The target was an ASCH domain-containing protein from a Candidatus Bathyarchaeota archaeon.

Target sequence (residues written without a prefix): MPLFMVKKEAFDSCRFGKRDVDLRAVKPQWKNSKVGDIATIQCGRNLLRKRITKVHRGSLARIFKDVNYKRIFPEASTVFEAVRATRELYPDADEFMAFELEDII

Starting antibody Fv (heavy chain H:, light chain L:, each numbered sequentially): VH: QVQLQQSGAELAKPGASVNLSCKASGYTFTDSLIHWVKQRPGQGLEWIGYILVEFDNTSYNQQFKDKATLTADKSSSTAYMQLSRLTYEDSSVYYCARDPFGEPLPAWGLTVWGTGTTVTVSS VL: DVLMTQIPLSLPVSLGDQASISCRSSQNLQRYNSPIYLEWYLQKPGQSPKLLIYKVSNRASGVPDRFSGSGSGTDFTLKISRVEAEDLGVYYCFQGTYSPYTFGSGTKLEIK

Predicted starting complex, target first:
């Protein structure tokens, strides 16, 4: 099960349903995650569990062509702002994964 | 060498339209935003808008929304700005500028500027 | 829209002087956990603008270390420790935090 460590603002957005896609640079700890897997979203001691419903992989441009950027960065007003936020987190990465998430019933 | 080559000076009459070009070389064209900036003679800089080339996605300063139309042609690595219904107030130098997008880069902002295209609107 | 106010509008100097240019935004440029996208550009006579400083304090590639940027919130400063002839021209601050993105009015650095 992938573990997605996030900051408080991202955790709260995910908790309240404003953020339902998690974007990561490709790394061993989640590169094999697949549809149906249960992901854990963590901020400090707080946990959320979500089901992965779709996996996107590719360049940042490809990801934002396929996924509405507000689902990842609800505070962004343009896709350009979402790209900049991603580049601040991952200045050197050239390949990314996006995990669409839903509540577990 | 990342370069932005802008088209030559334009002379137009009031009410006409012009199409300004900005040809990119030295990088993958789809990996950047192209911004457009206006500078009236002896005046400061005004941001017009940008185009995200891969997505044909645009954002405009509201003051230019009904004046400027931004497009790009991936096959020729060229960004365009059409200025419509020209008035004397549109007489300016217009710059295109590259903002890195989607690439690992050590710097941010408008890192490369074109040489500018002068548009003169006169009777 | 964010208004960017520069002070002074004209800054006469002698070569070798220290110069300081102020830029104030009409609203706080800190947006949640994002960096402040405050930039400085120099436009020399007859040339296109060139990036000097990005994200308040980071020098662009090839920019001498006599240029430094600082500030937070609404107040930002560009300093030049020893002005050289190649530094003359018009300096613009720029905010890329809130669309529409906006330039300051400019500060002309010129010889006394």
């Amino acid at each position: 099960m992938p573990l997605f460590m996030v900051k408080k603002e991202a955790f709260d957005s995910c908790r309240f349903g404003k953020r339902d896609v998690d974007l990561r640079a490709v790394k061993p700890q989640w590169k094999n995650s697949k549809v149906g897997d249960i992901a854990t979203i963590q901020c400090g001691r707080n946990l959320l569990r979500k089901r992965i419903t779709k996996v996107h992989r590719g360049s940042l441009a490809r990801i934002f062509k396929d996924v509405n950027y507000k689902r990842i960065f609800p505070e962004a007003s343009t896709v350009f702002e979402a790209v900049r936020a991603t580049r601040e987190l991952y200045p050197d990465a050239d390949e990314f994964m996006a995990f669409e998430l839903e509540d577990i019933i | 060498q990342v370069q932005l080559q802008q088209s030559g000076a334009e002379l137009a009459k009031p009410g006409a339209s012009v199409n300004l070009s900005c040809k990119a070389s030295g990088y993958t064209f789809t990996d950047s935003l192209i911004h457009w900036v206006k500078q009236r003679p002896g005046q400061g800089l005004e941001w017009i808008g940008y185009i995200l080339v891969e997505f044909d996605n645009t954002s405009y300063n509201q003051q230019f929304k009904d004046k400027a139309t931004l497009t790009a042609d991936k096959s020729s690595s060229t960004a365009y700005m059409q200025l419509s219904r020209l008035t004397y107030e549109d007489s300016s130098v217009y710059y295109c500028a590259r903002d890195p997008f989607g690439e690992p880069l050590p710097a941010w902002g408008l890192t490369v500027w074109g040489t500018g295209t002068t548009v003169t609107v006169s009777s | 829209d964010v208004l960017m106010t520069q002070i002074p509008l004209s800054l006469p100097v002698s070569l070798g002087d220290q110069a300081s240019i102020s830029c104030r935004s009409s609203q706080n440029l800190q947006r949640y956990n994002s960096p402040i996208y405050l930039e400085w550009y120099l436009q020399k006579p007859g040339q296109s603008p060139k990036l000097l400083i990005y994200k308040v304090s980071n020098r662009a590639s090839g920019v001498p270390d006599r240029f430094s940027g600082s500030g937070s919130g609404t107040d930002f400063t560009l300093k030049i420790s020893r002005v050289e002839a190649e530094d003359l021209g018009v300096y613009y601050c720029f905010q890329g935090t809130y669309s529409p993105y906006t330039f300051g009015s400019g500060t002309k650095l010129e010889i006394k």

All structures and outcomes here came from comparing computer-predicted interfaces, and none was measured.

## Variant 1: H:F55Y/L:Y101N

H:Phe55 in CDR-H2 lay against Ala61, Phe64 and Lys65, while L:Tyr101 in CDR-L3 touched Phe80. With both edited, predicted affinity was lower than for the parent, the best design so far. The complex could not be modelled reliably. A hydroxyl may have suited the first patch poorly, or asparagine may have covered Phe80 less well.

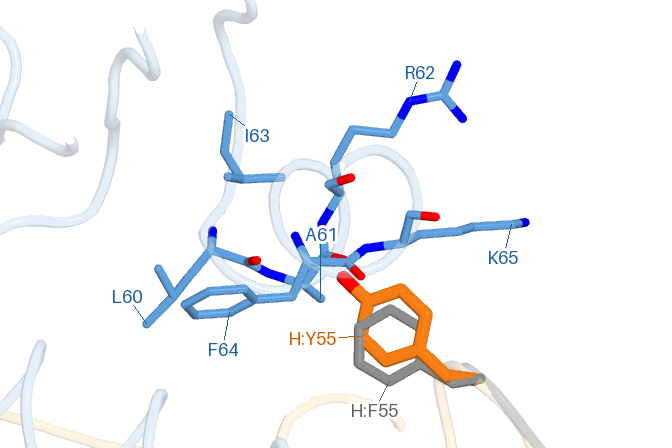
H:F55Y laid onto the parent's pose near Ala61, Phe64 and Lys65, with the old side chain gray, the new one orange and target residues blue. Dashes in these pictures mark polar contacts in a single prediction; the text follows the consensus of the predictions, so the two can differ.

## Variant 2: H:P104W

H:Pro104 in CDR-H3 rested against Asp92. The tryptophan variant was predicted to bind worse, and its placement was uncertain. Proline restricts the backbone, so a bulky replacement may have disturbed the loop's shape.

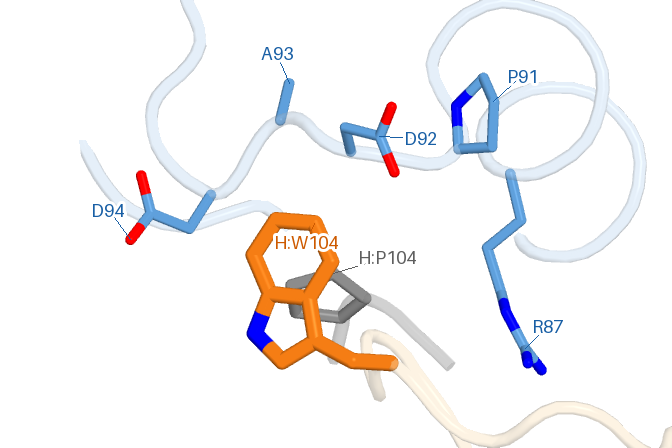
H:P104W near Arg87, Pro91 and Asp92.

## Variant 3: H:Y50D/L:P35N

H:Tyr50 in CDR-H2 contacted Thr78 and Phe80, and L:Pro35 in CDR-L1 contacted Glu88. The calculation disfavored this pair and gave no dependable structure. A carboxylate beside the nonpolar Phe80 was one plausible cost, though the edits were not separated.

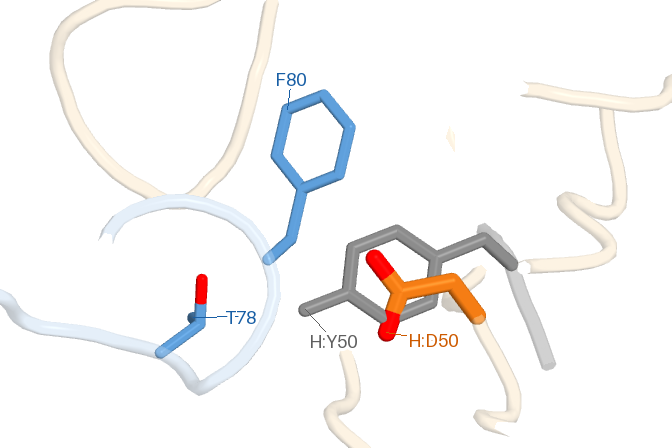
H:Y50D beside Thr78 and Phe80.

## Variant 4: H:F55W/L:Y101R

Here H:Phe55, on the Ala61, Phe64 and Lys65 patch, became larger, and L:Tyr101, next to Phe80, became charged. The variant ranked lower. Without a trustworthy binding geometry, both crowding by tryptophan and a poorly accommodated arginine remained possible causes.

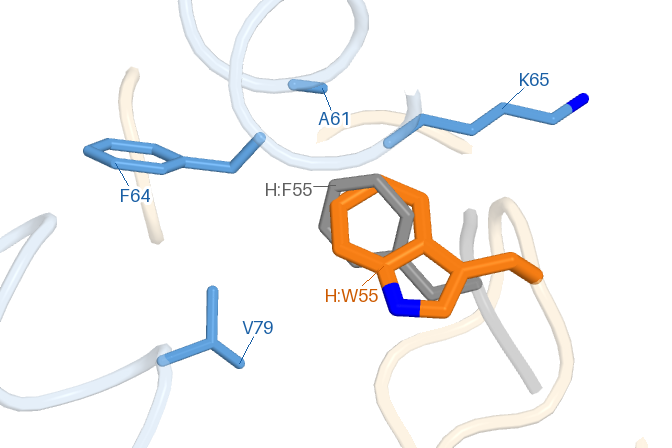
H:F55W among Ala61, Phe64, Lys65 and Val79.

## Variant 5: H:R31H on the light chain's CDR-L1

The edits were L:R31H/L:Y37W. L:Arg31 hydrogen-bonded to the Glu75 backbone and formed a salt bridge with Glu81. L:Tyr37 lay against Arg84 and hydrogen-bonded to Glu88. A weaker binder was expected, with no well-defined complex. Histidine is shorter and mostly neutral, and tryptophan lacks the hydroxyl, so either could have broken these polar links.

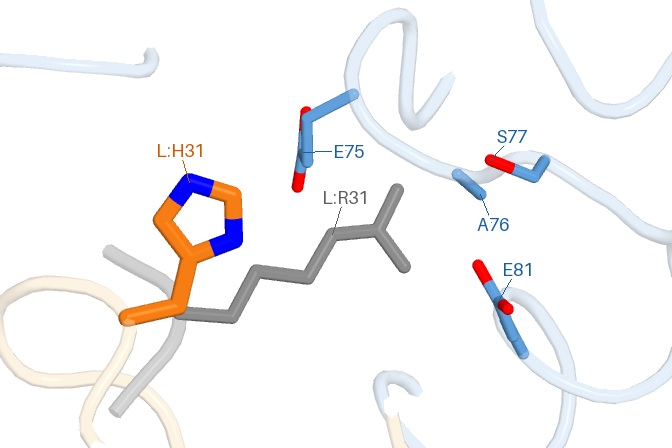
L:R31H laid onto the parent's pose near Glu75 and Glu81.

## Variant 6: H:D99M

H:Asp99 in CDR-H3 sat against the ring of Phe80. With methionine, predicted affinity was far higher, and this variant became the parent.

H:Met99 still touched Phe80, which now also met H:Leu52. H:Phe55 gained Leu60 and Val83 but left Lys65, while H:Phe101 lost Ala61 and L:Lys55 lay less closely against Glu88. Burying a carboxylate against a hydrophobic ring means giving up favorable hydration. A flexible, nonpolar side chain probably removed that penalty.

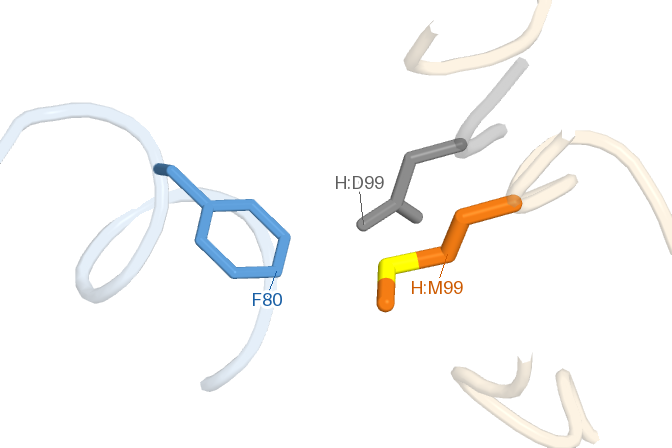
H:D99M against Phe80.

## Variant 7: H:Y50S/L:P35R

In the new parent, H:Tyr50 touched Phe80 and L:Pro35 touched Glu88. Editing both left the ranking about the same, so the parent was kept. H:Ser50 made no consistent contact, but L:Arg35 added a salt bridge to Glu88, and H:Ser59 and L:Tyr101 reached Thr78. These gains may have offset the missing ring.

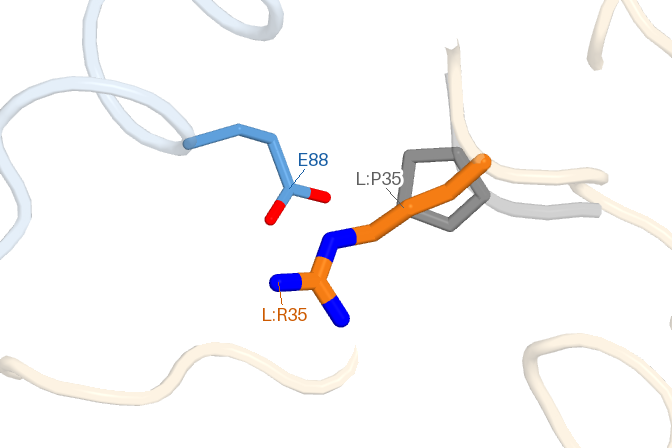
L:P35R beside Glu88.

## Variant 8: H:L33W/H:W108G

H:Leu33 in CDR-H1 contacted Phe80. H:Trp108 in CDR-H3 spanned Phe80, Arg84 and Arg87 and hydrogen-bonded to Glu88. The double edit was predicted to bind far worse.

H:Trp33 reached Phe80 and Val83, but H:Gly108 held no lasting contact, and the backbone hydrogen bond from H:Glu103 to Arg87 disappeared. Removing an indole that covered so much of the helix was the likelier cause, although H:Trp33 could have contributed.

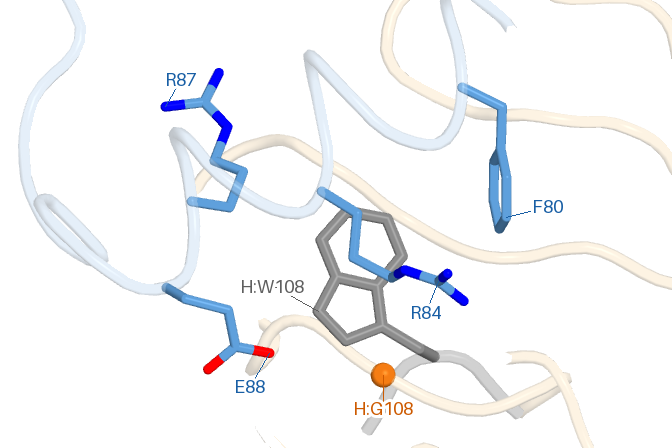
H:W108G facing Phe80, Arg84, Arg87 and Glu88.

## Variant 9: H:W108I/L:Y32G

This variant replaced H:Trp108, with its contacts from Phe80 to Glu88, and L:Tyr32 in CDR-L1, which lay against Glu9 and Glu75. It ranked lower. H:Ile108 failed to engage the target steadily, L:Gly32 only grazed Glu9, and H:Glu103 again lost Arg87. H:Phe101 picked up Phe80 and Arg84, apparently too little to replace two aromatic side chains.

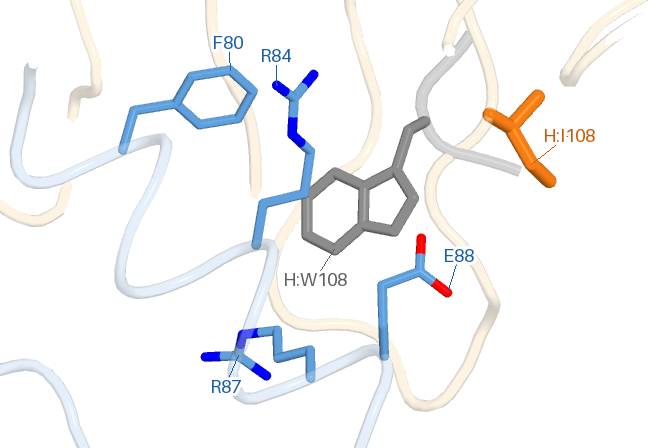
H:W108I facing Phe80, Arg84, Arg87 and Glu88.

## Variant 10: L:G96A

L:Gly96 in CDR-L3 hydrogen-bonded to Arg84 through its backbone. Alanine left predicted affinity essentially unchanged and was not carried forward. The bond persisted, as suited an interaction that needed no side chain.

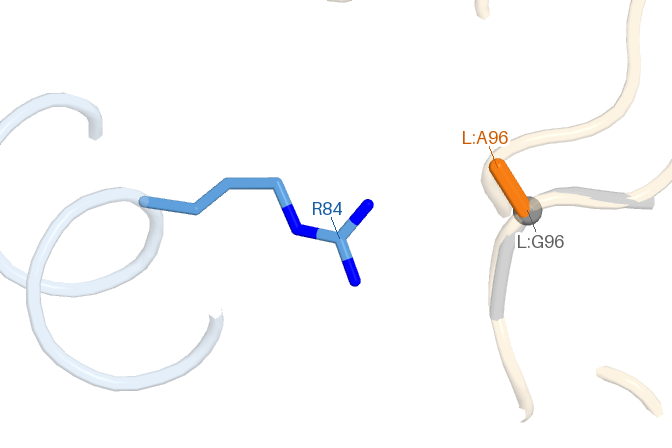
L:G96A beside Arg84.

## Variant 11: H:L33F/L:Y37E

H:Leu33 touched Phe80, while L:Tyr37 lay along Arg84 and hydrogen-bonded to Glu88. The calculation strongly disfavored the pair and could not settle on an arrangement. Glutamate may have been repelled by Glu88, and phenylalanine may have crowded Phe80.

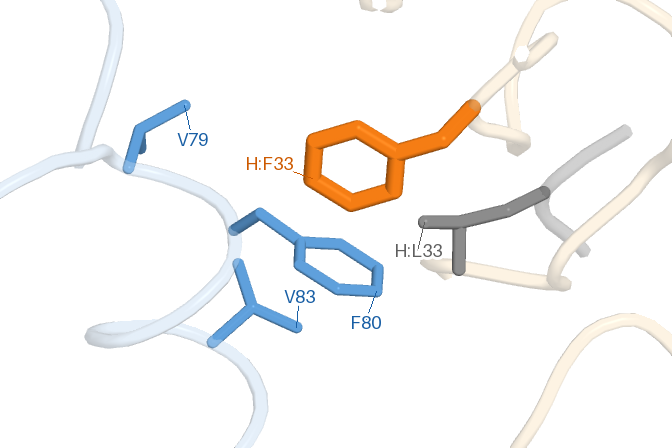
H:L33F near Val79, Phe80 and Val83.

## Variant 12: H:L52F/H:G102L

H:Leu52 in CDR-H2 contacted Phe80, and H:Gly102 in CDR-H3 only brushed Arg87. This variant was expected to be a stronger binder and became the parent.

H:Phe52 covered Val79, Phe80 and Val83, and H:Leu102 made a backbone hydrogen bond to Arg87. H:Glu54 gained a salt bridge with Lys65, H:Phe55 traded Leu60 for Lys65, and H:Leu105 lost Pro91. Fuller coverage of the hydrophobic helix face or a better-positioned CDR-H3 could have explained the gain, but neither edit was tried alone.

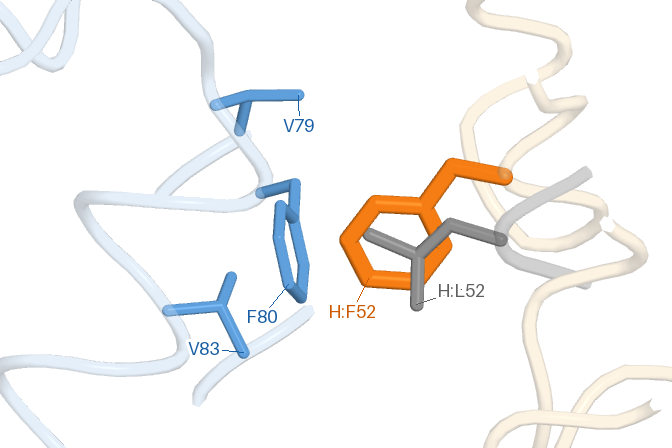
H:L52F against Val79, Phe80 and Val83.

## Variant 13: H:E103D

H:Glu103 in CDR-H3 bonded to Arg87 through its backbone. The aspartate variant ranked about level with the parent, which stayed. The hydrogen bond survived, and H:Glu54 added a backbone bond to Lys65. Side-chain length seemed to matter little here.

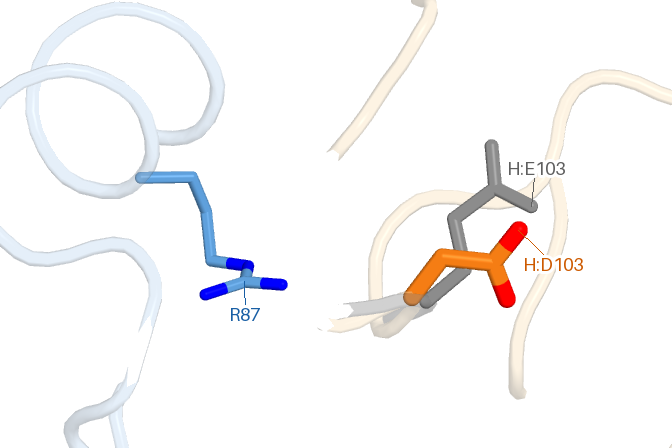
H:E103D beside Arg87.

## Variant 14: H:E103D/L:G96A

These edits combined the positions whose backbones bonded to Arg87 and Arg84, respectively. The calculation showed no real preference, and the parent was retained. Both bonds remained, suggesting that the loops tolerated the two small changes together.

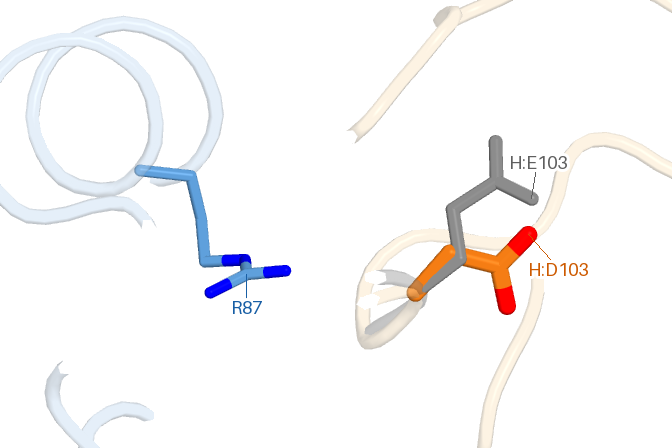
H:E103D, from the double edit, beside Arg87.

## Variant 15: H:E54D/H:F55W

H:Glu54 in CDR-H2 touched Ala61 and formed a salt bridge with Lys65. H:Phe55 contacted Ala61, Phe64, Lys65, Val79 and Val83. Predicted affinity was lower after the two edits.

H:Asp54 made no steady contact, H:Trp55 exchanged Lys65 for Leu60, and H:Phe101 lost Val83. Aspartate may have been too short to reach Lys65, or the larger ring may have displaced the loop.

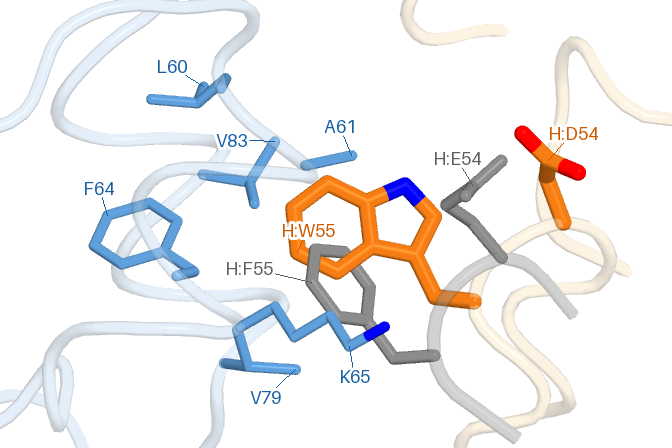
H:E54D/H:F55W near Leu60, Ala61, Phe64, Lys65, Val79 and Val83.

## Variant 16: L:G96A

The edit at L:Gly96, whose backbone bonded to Arg84, was repeated alone on the current parent. Predicted binding hardly changed, and glycine stayed. L:Ala96 kept the bond. L:Asn33 lost its hydrogen bond to Glu9, with no evident cost.

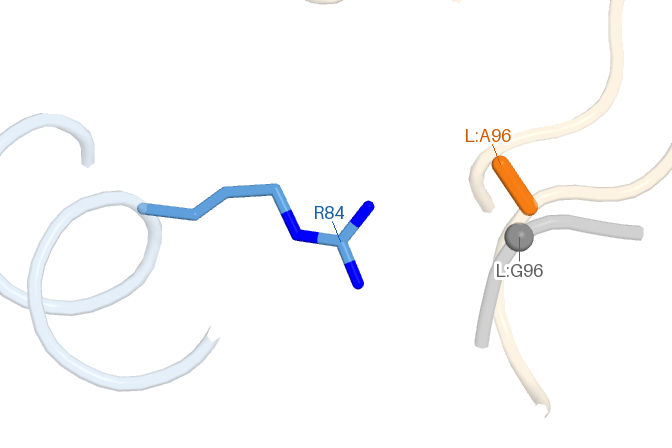
L:G96A next to Arg84.

## Variant 17: H:N57S

H:Asn57 in CDR-H2 lay against Val79. Serine ranked about the same and was not adopted. It only skimmed Val79, and the bond between L:Asn33 and Glu9 was again absent, so both contacts appeared to contribute little.

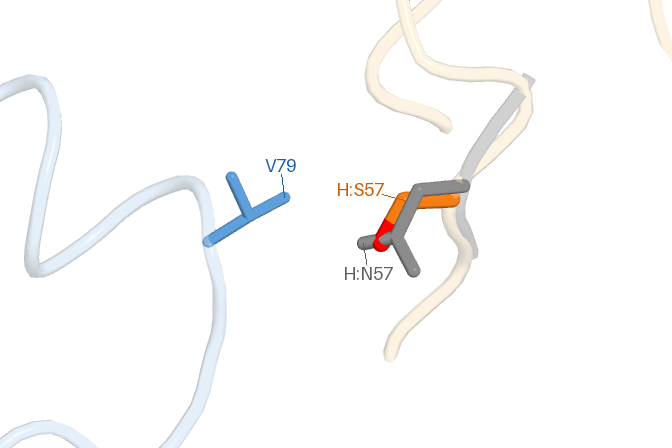
H:N57S near Val79.

## Variant 18: H:F55W/H:S59G

H:Phe55 bridged Ala61, Phe64, Lys65, Val79 and Val83, whereas H:Ser59 in CDR-H2 had no regular target partner. The variant was predicted to bind worse.

H:Trp55 kept only Ala61 and Val83, and H:Gly59 remained out of contact. H:Phe52 lost Val79, and H:Glu54 lost Lys65. All three variants containing H:Trp55 ranked lower, hinting that the ring was too large, but each had a second edit, and here glycine could have loosened the loop.

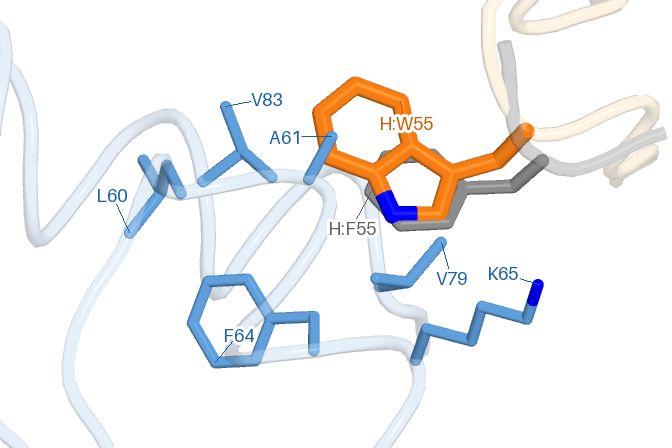
H:F55W near Ala61, Phe64, Lys65, Val79 and Val83.

## What the predictions favored

The best design was variant 12, carrying H:L52F/H:D99M/H:G102L. Its interface was modelled with confidence, and it ranked far higher than the start.

Final sequence: VH: QVQLQQSGAELAKPGASVNLSCKASGYTFTDSLIHWVKQRPGQGLEWIGYIFVEFDNTSYNQQFKDKATLTADKSSSTAYMQLSRLTYEDSSVYYCARMPFLEPLPAWGLTVWGTGTTVTVSS VL: DVLMTQIPLSLPVSLGDQASISCRSSQNLQRYNSPIYLEWYLQKPGQSPKLLIYKVSNRASGVPDRFSGSGSGTDFTLKISRVEAEDLGVYYCFQGTYSPYTFGSGTKLEIK

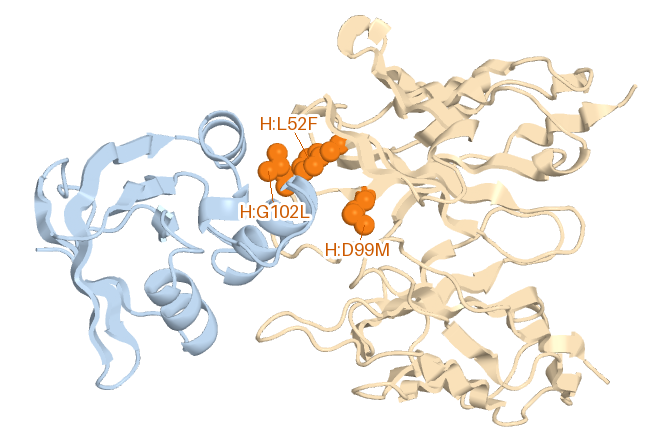
The final complex, with the target pale blue, the binder pale orange and the side chains that differ from the start as orange spheres.

Above all, the predictions favored nonpolar side chains around Val79, Phe80 and Val83. H:Met99 in place of aspartate was the clearest gain from a single edit. H:Leu33, H:Tyr50, H:Phe52 and L:Tyr101 also surrounded Phe80, while H:Phe55 extended the coverage to Ala61 and Phe64.

Further along the helix, the favored designs kept H:Trp108 across Arg84 and Arg87, with H:Trp108 and L:Tyr37 hydrogen-bonding to Glu88. Backbone bonds from H:Phe101, H:Leu102 and H:Glu103 held Arg87, and one from L:Gly96 held Arg84. Small edits were tolerated at H:103 and L:96. Complementary charges completed the interface: L:Arg31 with Glu81, L:Lys55 with Glu88, and H:Glu54 with Lys65.

The calculation argued against a carboxylate beside Phe80 and against tryptophan at H:104. With less certainty, because the edits came in pairs, it also disfavored shrinking H:Trp108, enlarging H:Leu33 or H:Phe55, and replacing L:Tyr37.